User: The target is a polymer-forming cytoskeletal protein from Myxococcota: MVRGRLDGKGDLRVEGVLEGELDLEGDVAVGPDGTLVGPLRARSIEVAGEVHGDVLAGDTVAIRAGGRVQGDVRARRIAIDDGAALHGGIEMDFDLEEDEEARR

The starting nanobody, numbered sequentially along its chain, is: QVQLQESGGGLVQPGGSLRLSCAASGSISSIDAVGWYRQAPGKQREPVAISLSGGRLVYAEPVKGRFTISRDNAQNKVYLQMNSLKPEDTAVYYCWLYDRYLRRFSWGQGTQVTVSS

Predicted complex (target, then binder):
């Protein structure tokens, strides 16, 4: 379990319970057995488990079958598969596109 | 800003039960996630139980079947019923909540649980 803030450039896969803030430059996957409570910021985000908090991706958010997000989702592209659930708002944000390019 | 205060800890024999209570200073009816974690001396903090909106409950494997989390939104309290206690359950137990609107965690002060012969 991680509590507090985790940031960095790498990728992360959440397979258990994690409460706190995540701010990564890479990709985050919340696996089918994963539960994340708190805000999630990353480049691309895949949810097959549960997220309770806002989800902000610089590129893509994908909510897979069985995945569940309780919170607002912001990304350039958002995919919600059959059998996924989203309880919150969806926003497309072109400012995230500029920030991603600046990091290159 | 919601403040949290735990109570109900103490000394209990193996096999015994305790009920922890966590009193919140404000409404928890709109709070998406409330939970408990514990920390024993010299060990990492570990999750115990989470109560999510919609009635979903998540338990850490070592406590499944023995612990039950509940909340009383009318009284702004979160409970942890702990049955069949073992020496390995000895720890300080903390409640917490995540306020999605304020985007902020609130953390309790902790209550000691000691399971000893």
């Amino acid at each position: 379990m991680v509590r507090g803030r985790l940031d960095g450039k790498g990728d992360l896969r959440v397979e258990g319970v994690l409460e706190g803030e995540l701010d990564l430059e890479g990709d985050v996957a919340v696996g089918p057995d994963g539960t994340l409570v708190g805000p999630l910021r990353a480049r691309s985000i895949e949810v097959a488990g549960e997220v309770h908090g806002d989800v902000l991706a610089g590129d893509t958010v994908a909510i897979r079958a069985g995945g569940r997000v309780q919170g607002d989702v912001r990304a350039r592209r958002i995919a919600i598969d059959d059998g996924a659930a989203l309880h919150g708002g969806i926003e497309m944000d072109f400012d995230l596109e500029e920030d991603e390019e600046a990091r290159r | 800003q919601v403040q949290l205060q735990e109570s109900g800890g103490g000394l209990v024999q193996p096999g015994g039960s305790l009920r922890l209570s966590c009193a919140a200073s404000g409404s928890i009816s709109s709070i998406d996630a409330v939970g408990w974690y514990r920390q024993a001396p010299g060990k990492q903090r570990e999750p115990v139980a989470i109560s999510l909106s919609g009635g979903r409950l998540v338990y850490a494997e070592p406590v499944k079947g023995r612990f039950t989390i509940s909340r009383d939104n009318a009284q702004n309290k979160v409970y942890l019923q702990m049955n069949s206690l073992k020496p390995e359950d000895t720890a300080v137990y903390y409640c917490w909540l995540y306020d999605r609107y304020l985007r902020r965690f609130s953390w309790g002060q902790g209550t000691q649980v000691t399971v000893s012969s």

All structures and binding effects here are computed, and none is measured.

What does W96R do in the binder's CDR3?

Advisor: It is strongly disfavored by the calculation. W96 lies against the target's E19 and V37, and with arginine no reliable pose emerges. Arginine could in principle pair with E19, but it probably cannot replace the broad ring over V37.

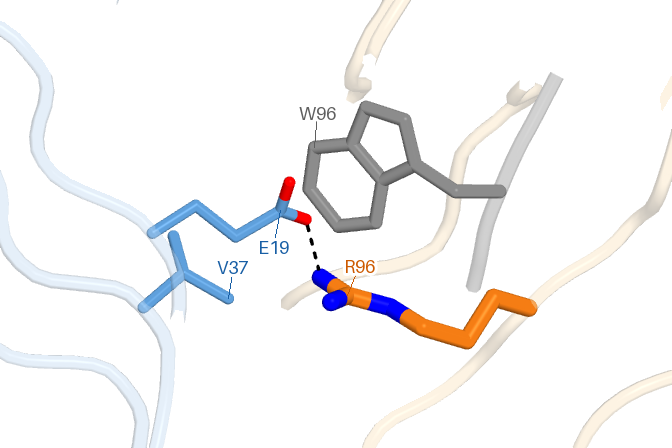
W96R beside the target's E19 and V37, with the old side chain gray, the new one orange and target residues blue. Here and below, any dashes link polar atoms that lie close in one sampled model; the description keeps to bonds found in a majority of the models.

User: What about S30N in CDR1?

Advisor: Predicted binding is essentially unchanged, so S30 stays. Neither serine nor asparagine keeps a steady hold on the target, although the binder's R100 gains a salt bridge to the target's D72.

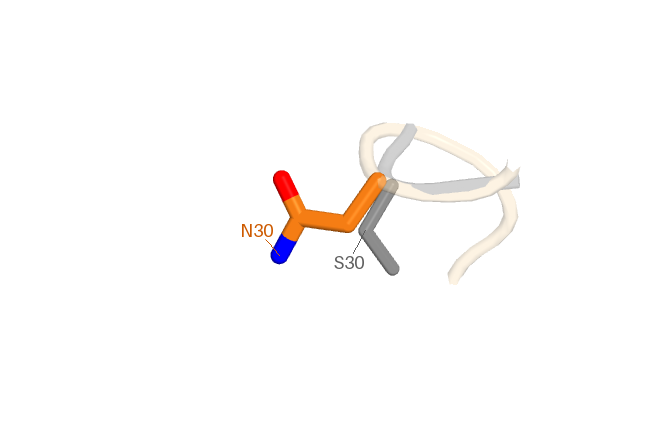
S30N, with no target residue near enough to draw.

User: And R100Q in CDR3?

Advisor: Predicted binding is greatly improved, and this mutant becomes the running best. R100 rests on the target's G71, whereas glutamine has no persistent contact. Elsewhere, the binder's R103 gains a salt bridge to D72, V58 meets V17 and W107 meets G4, while P47 leaves M1. Removing the arginine may free D72 for R103 and let the binder settle differently.

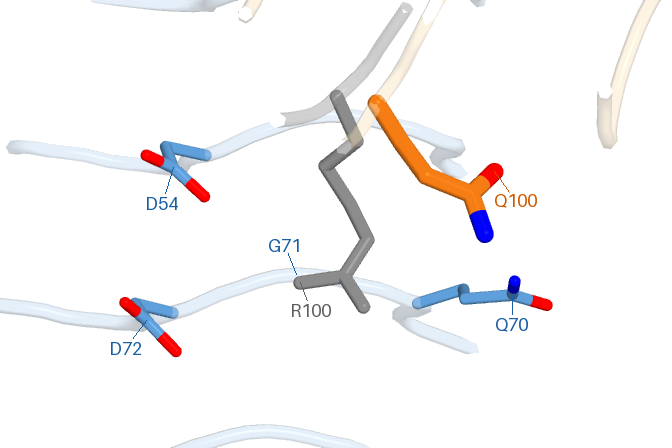
R100Q with the target's D54, Q70, G71 and D72.

User: With Q100 carried forward, how does Y98P fare in CDR3?

Advisor: The calculation strongly disfavors it. Y98 covers the target's V37, G38 and P39, but the proline mutant has no dependable pose. Proline removes the aromatic face and restricts the backbone, and either could be responsible.

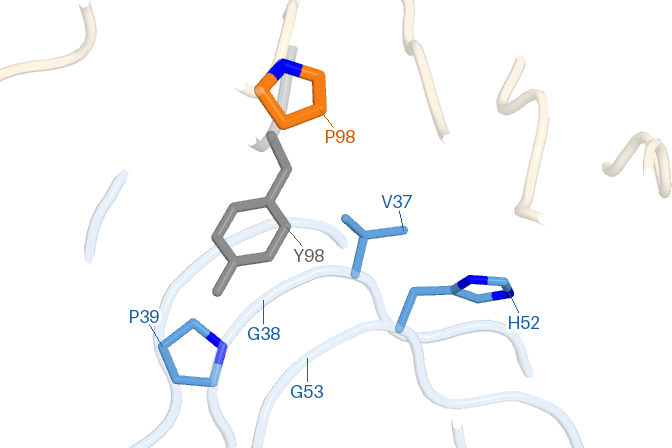
Y98P laid onto the earlier pose, near the target's V37, G38 and P39.

User: What happens with F105Q, also in CDR3?

Advisor: Predicted binding is sharply reduced. F105 spreads across the target's E19, G20, E21, V37 and G38; with glutamine, the binder cannot be placed confidently. Glycines leave the backbone exposed, which likely suits a flat ring better than a flexible polar chain.

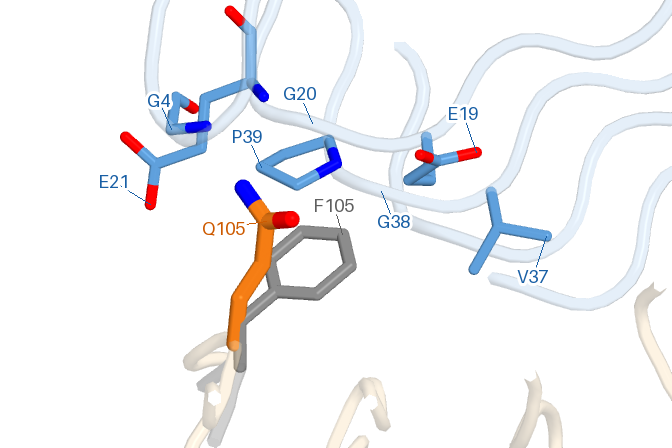
F105Q superimposed on the earlier pose, with the target's E19, G20, E21, V37 and G38.

User: How about Y98W?

Advisor: It leaves predicted binding about level, and Y98 is retained. Tryptophan keeps the target's V37, G38 and P39 and also reaches G53, while the binder's R56 loses its packing against E50. This patch seems to accept either aromatic ring.

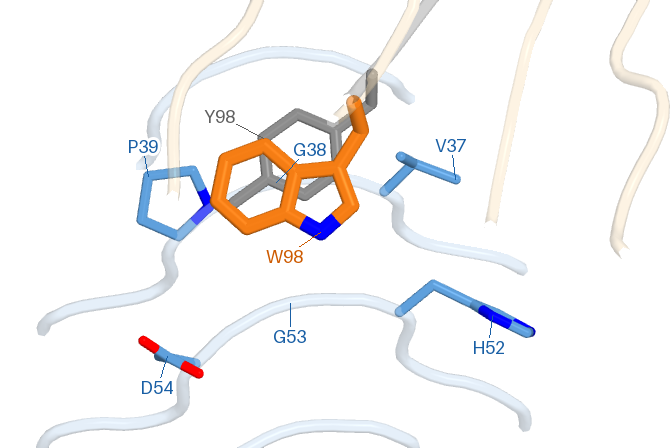
Y98W with the target's V37, G38, P39 and G53.

User: What does L52Y do in CDR2?

Advisor: This mutant is heavily disfavored by the calculation. L52 sits against the target's H52, and tyrosine yields no trustworthy pose. The longer, rigid side chain may not fit where leucine does.

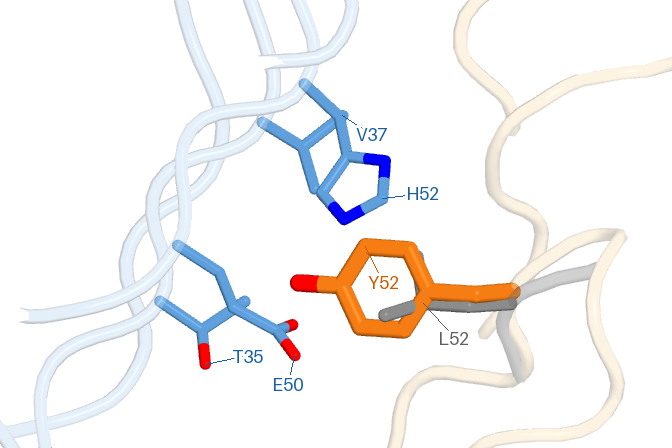
L52Y laid onto the earlier pose, near the target's T35, V37, E50 and H52.

User: And D32Y in CDR1?

Advisor: Predicted binding drops steeply. D32 hydrogen-bonds to the target's H52, and with tyrosine the complex becomes uncertain. A bulky ring probably cannot reproduce the short carboxylate's bond.

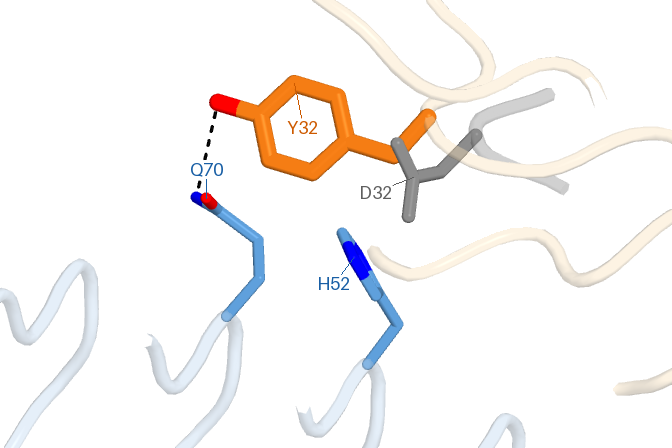
D32Y with the target's H52 and Q70.

User: Next door, what about A33I?

Advisor: The calculation disfavors it by a wide margin. A33 touches the target's V37, but isoleucine gives no convincing pose. Although both are nonpolar, there may be room for little more than a methyl group.

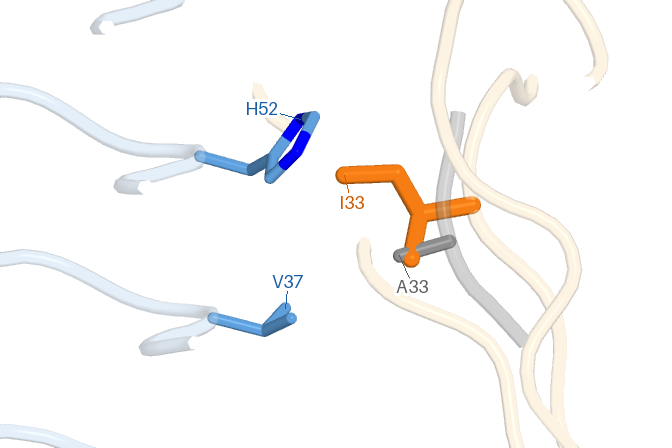
A33I with the target's V37 and H52.

User: How does W96Y compare?

Advisor: Predicted binding is reduced. Tyrosine stays against the target's E19 and hydrogen-bonds to it, but gives up tryptophan's contact with V37. The binder's D32 picks up Q70, while I50, V58 and W107 lose V37, V17 and G4 respectively. The new bond apparently does not repay the lost packing.

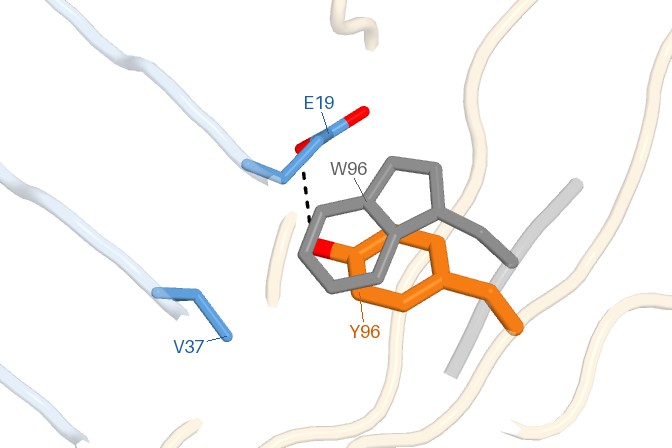
W96Y with the target's E19 and V37.

User: What about R103Q in CDR3?

Advisor: It brings a large reduction in predicted binding. R103 forms salt bridges with the target's D54 and D72, whereas glutamine only hydrogen-bonds to D54. The binder's S53 gains a hydrogen bond to Q70, and V58 leaves V17. These aspartates appear to need a positive partner.

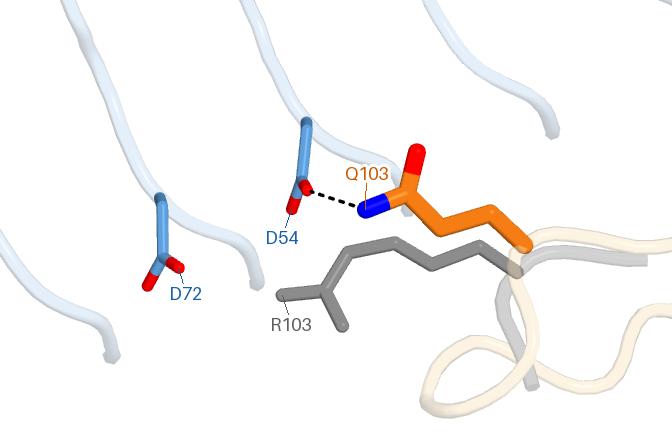
R103Q with the target's D54 and D72.

User: And R56I in CDR2?

Advisor: It is strongly disfavored by the calculation. R56 lies along the target's E50 and forms a salt bridge with it; isoleucine touches the target's R68 instead. The binder's Q100 gains Q70, but I50, V58 and W107 lose V37, V17 and G4. The charge pair may help seat the wider interface.

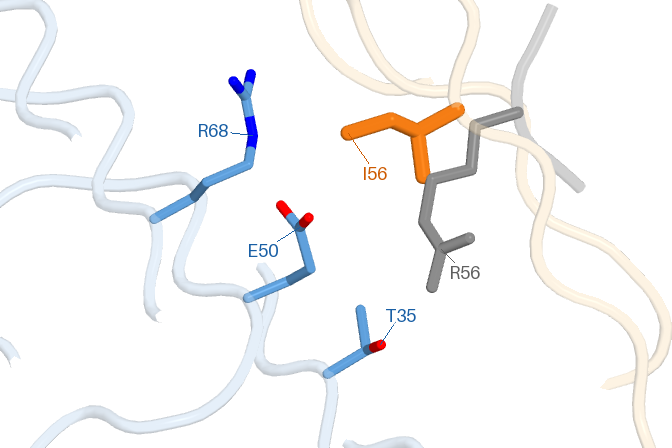
R56I with the target's T35, E50 and R68.

User: What does Y98M do?

Advisor: Predicted binding is greatly reduced. Tyrosine's cover of the target's V37, G38 and P39 gives way to an uncertain pose. Since tryptophan is tolerated and methionine and proline are not, the position seems to need an aromatic face rather than just nonpolar atoms.

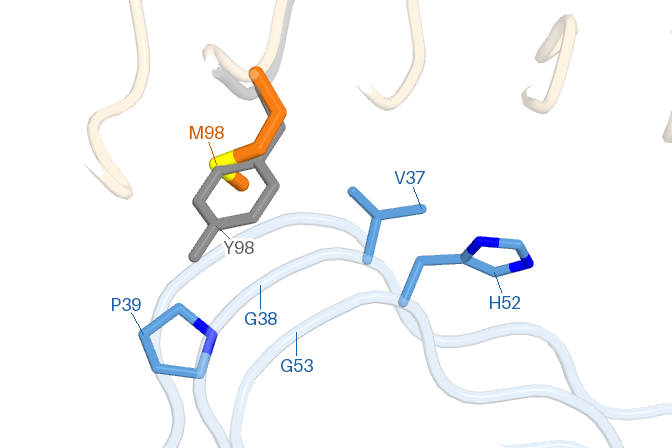
Y98M laid onto the earlier pose, near the target's V37, G38 and P39.

User: How does F105W fare?

Advisor: The calculation disfavors it. Tryptophan keeps the target's E19, G20, V37 and G38 but loses E21. The binder's I50 and W96 make new contacts with E19 and S53 bonds to Q70, yet W107 loses G4 and E19, and V58 loses V17. The larger ring seems to shift its neighbors, so size probably matters along with aromaticity.

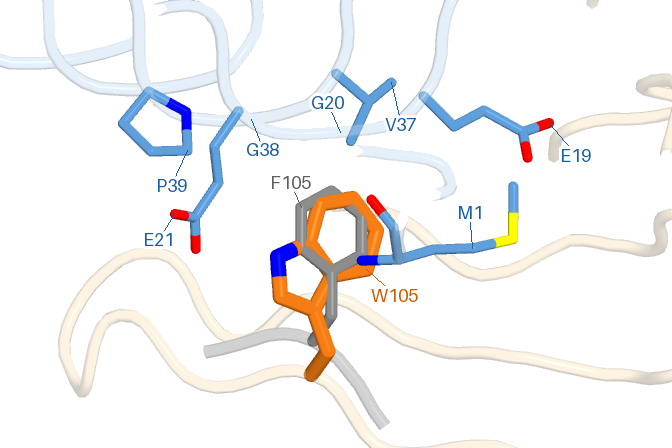
F105W with the target's E19, G20, E21, V37 and G38.

User: What about V58P in CDR2?

Advisor: Predicted binding is improved, making this the running best. Valine touches the target's V17, while proline rests on T35. The binder's P47 also reaches L18, and the backbone of G108 hydrogen-bonds to R3. Proline's rigidity may steady the end of CDR2 and slightly reseat the framework.

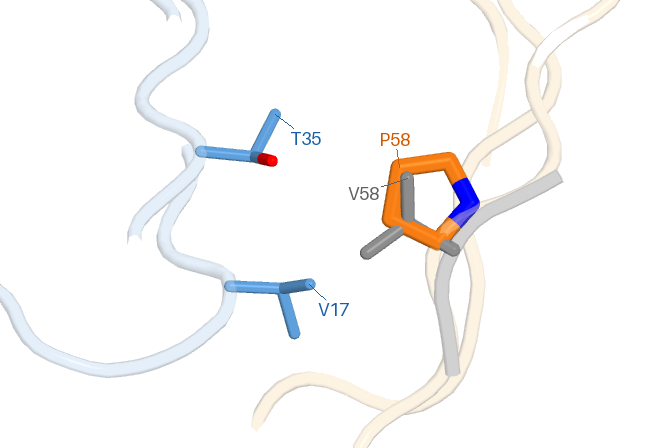
V58P with the target's V17 and T35.

User: From that design, what does P58R do?

Advisor: It reduces predicted binding, so proline stays. Arginine keeps the target's T35, hydrogen-bonds to it, touches V17 and forms a salt bridge with E50. However, the binder's R56 loses its packing on E50, and G108 its bond to R3. The arginines may compete for E50, and proline's rigidity is gone.

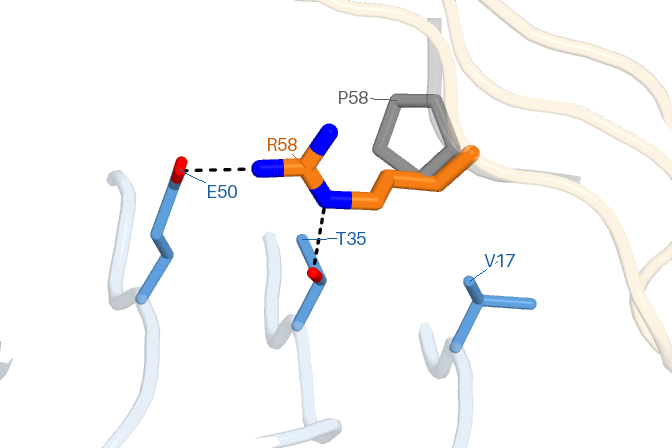
P58R with the target's V17, T35 and E50.

User: And D32T?

Advisor: Predicted binding falls a long way. Aspartate's hydrogen bond to the target's H52 disappears, and threonine only grazes H52 and Q70. The binder's P47, R56 and F105 also lose packing on L18, E50 and E21. Together with the tyrosine result, this suggests the carboxylate itself matters.

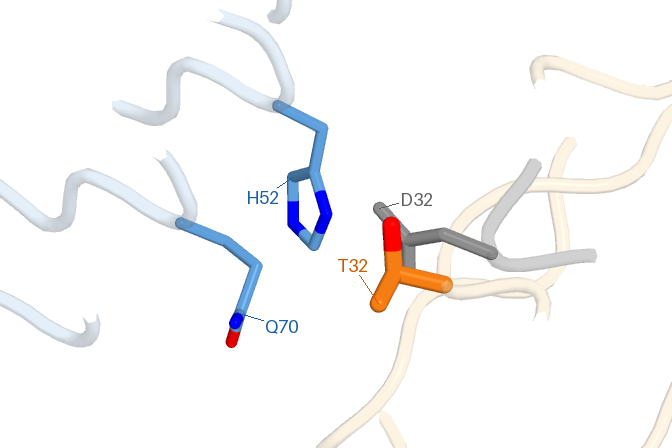
D32T with the target's H52 and Q70.

User: How about A33T?

Advisor: The calculation strongly disfavors it. Where alanine fits against the target's V37, threonine leaves no reliable pose. Like isoleucine, it branches close to the backbone and may crowd the site.

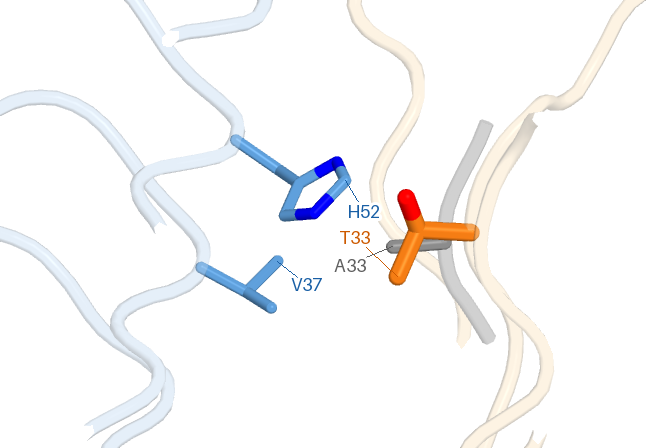
A33T with the target's V37 and H52.

User: And A33D?

Advisor: Predicted binding is again far lower. Alanine's contact with the target's V37 is replaced by an uncertain complex. Aspartate would put a charge against a nonpolar side chain, but every replacement tried here is larger than alanine, so tight space is the simplest shared explanation.

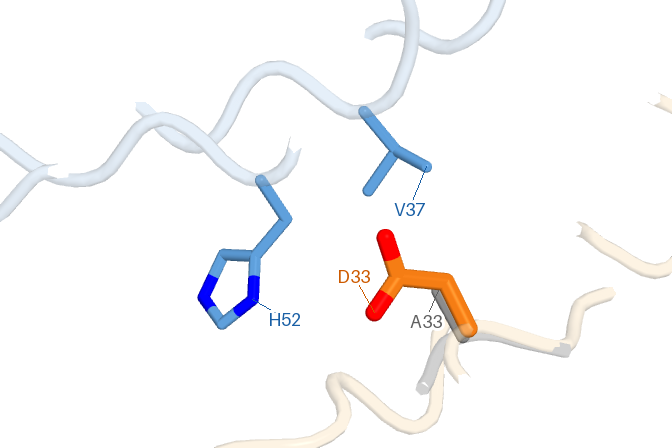
A33D laid onto the earlier pose, near the target's V37 and H52.

User: Which design comes out best overall?

Advisor: The one carrying R100Q and V58P, which has a confidently modelled interface and much better predicted binding than the start: QVQLQESGGGLVQPGGSLRLSCAASGSISSIDAVGWYRQAPGKQREPVAISLSGGRLPYAEPVKGRFTISRDNAQNKVYLQMNSLKPEDTAVYYCWLYDQYLRRFSWGQGTQVTVSS

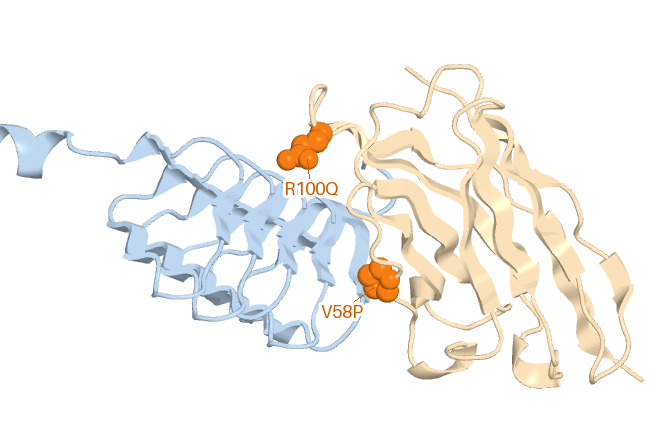
The final complex, with the target pale blue, the binder pale orange and the side chains that differ from the start as orange spheres.

User: What does this target want from a binder?

Advisor: The predictions favor aromatic cover of the target's surface from E19 to E21 and from V37 to P39. On the binder, that means tryptophan at 96, phenylalanine at 105 and tyrosine or tryptophan at 98, with a small alanine at 33 against V37.

Around this core, they favor the binder's D32 and L52 at the target's H52, R56 paired with E50, and R103 paired with D54 and D72. Proline suits position 58, against T35. Glutamine is preferred to arginine at 100, and in the final model it hydrogen-bonds to the backbone of the target's Q70. The framework adds contacts through R45, P47, W107 and G108, though no mutation tests them.

The calculation argues against removing the core rings, enlarging positions 33, 52 or 105, or giving up the charges at 32, 56 and 103. It also warns against adding a hydrogen bond or salt bridge at the expense of existing packing.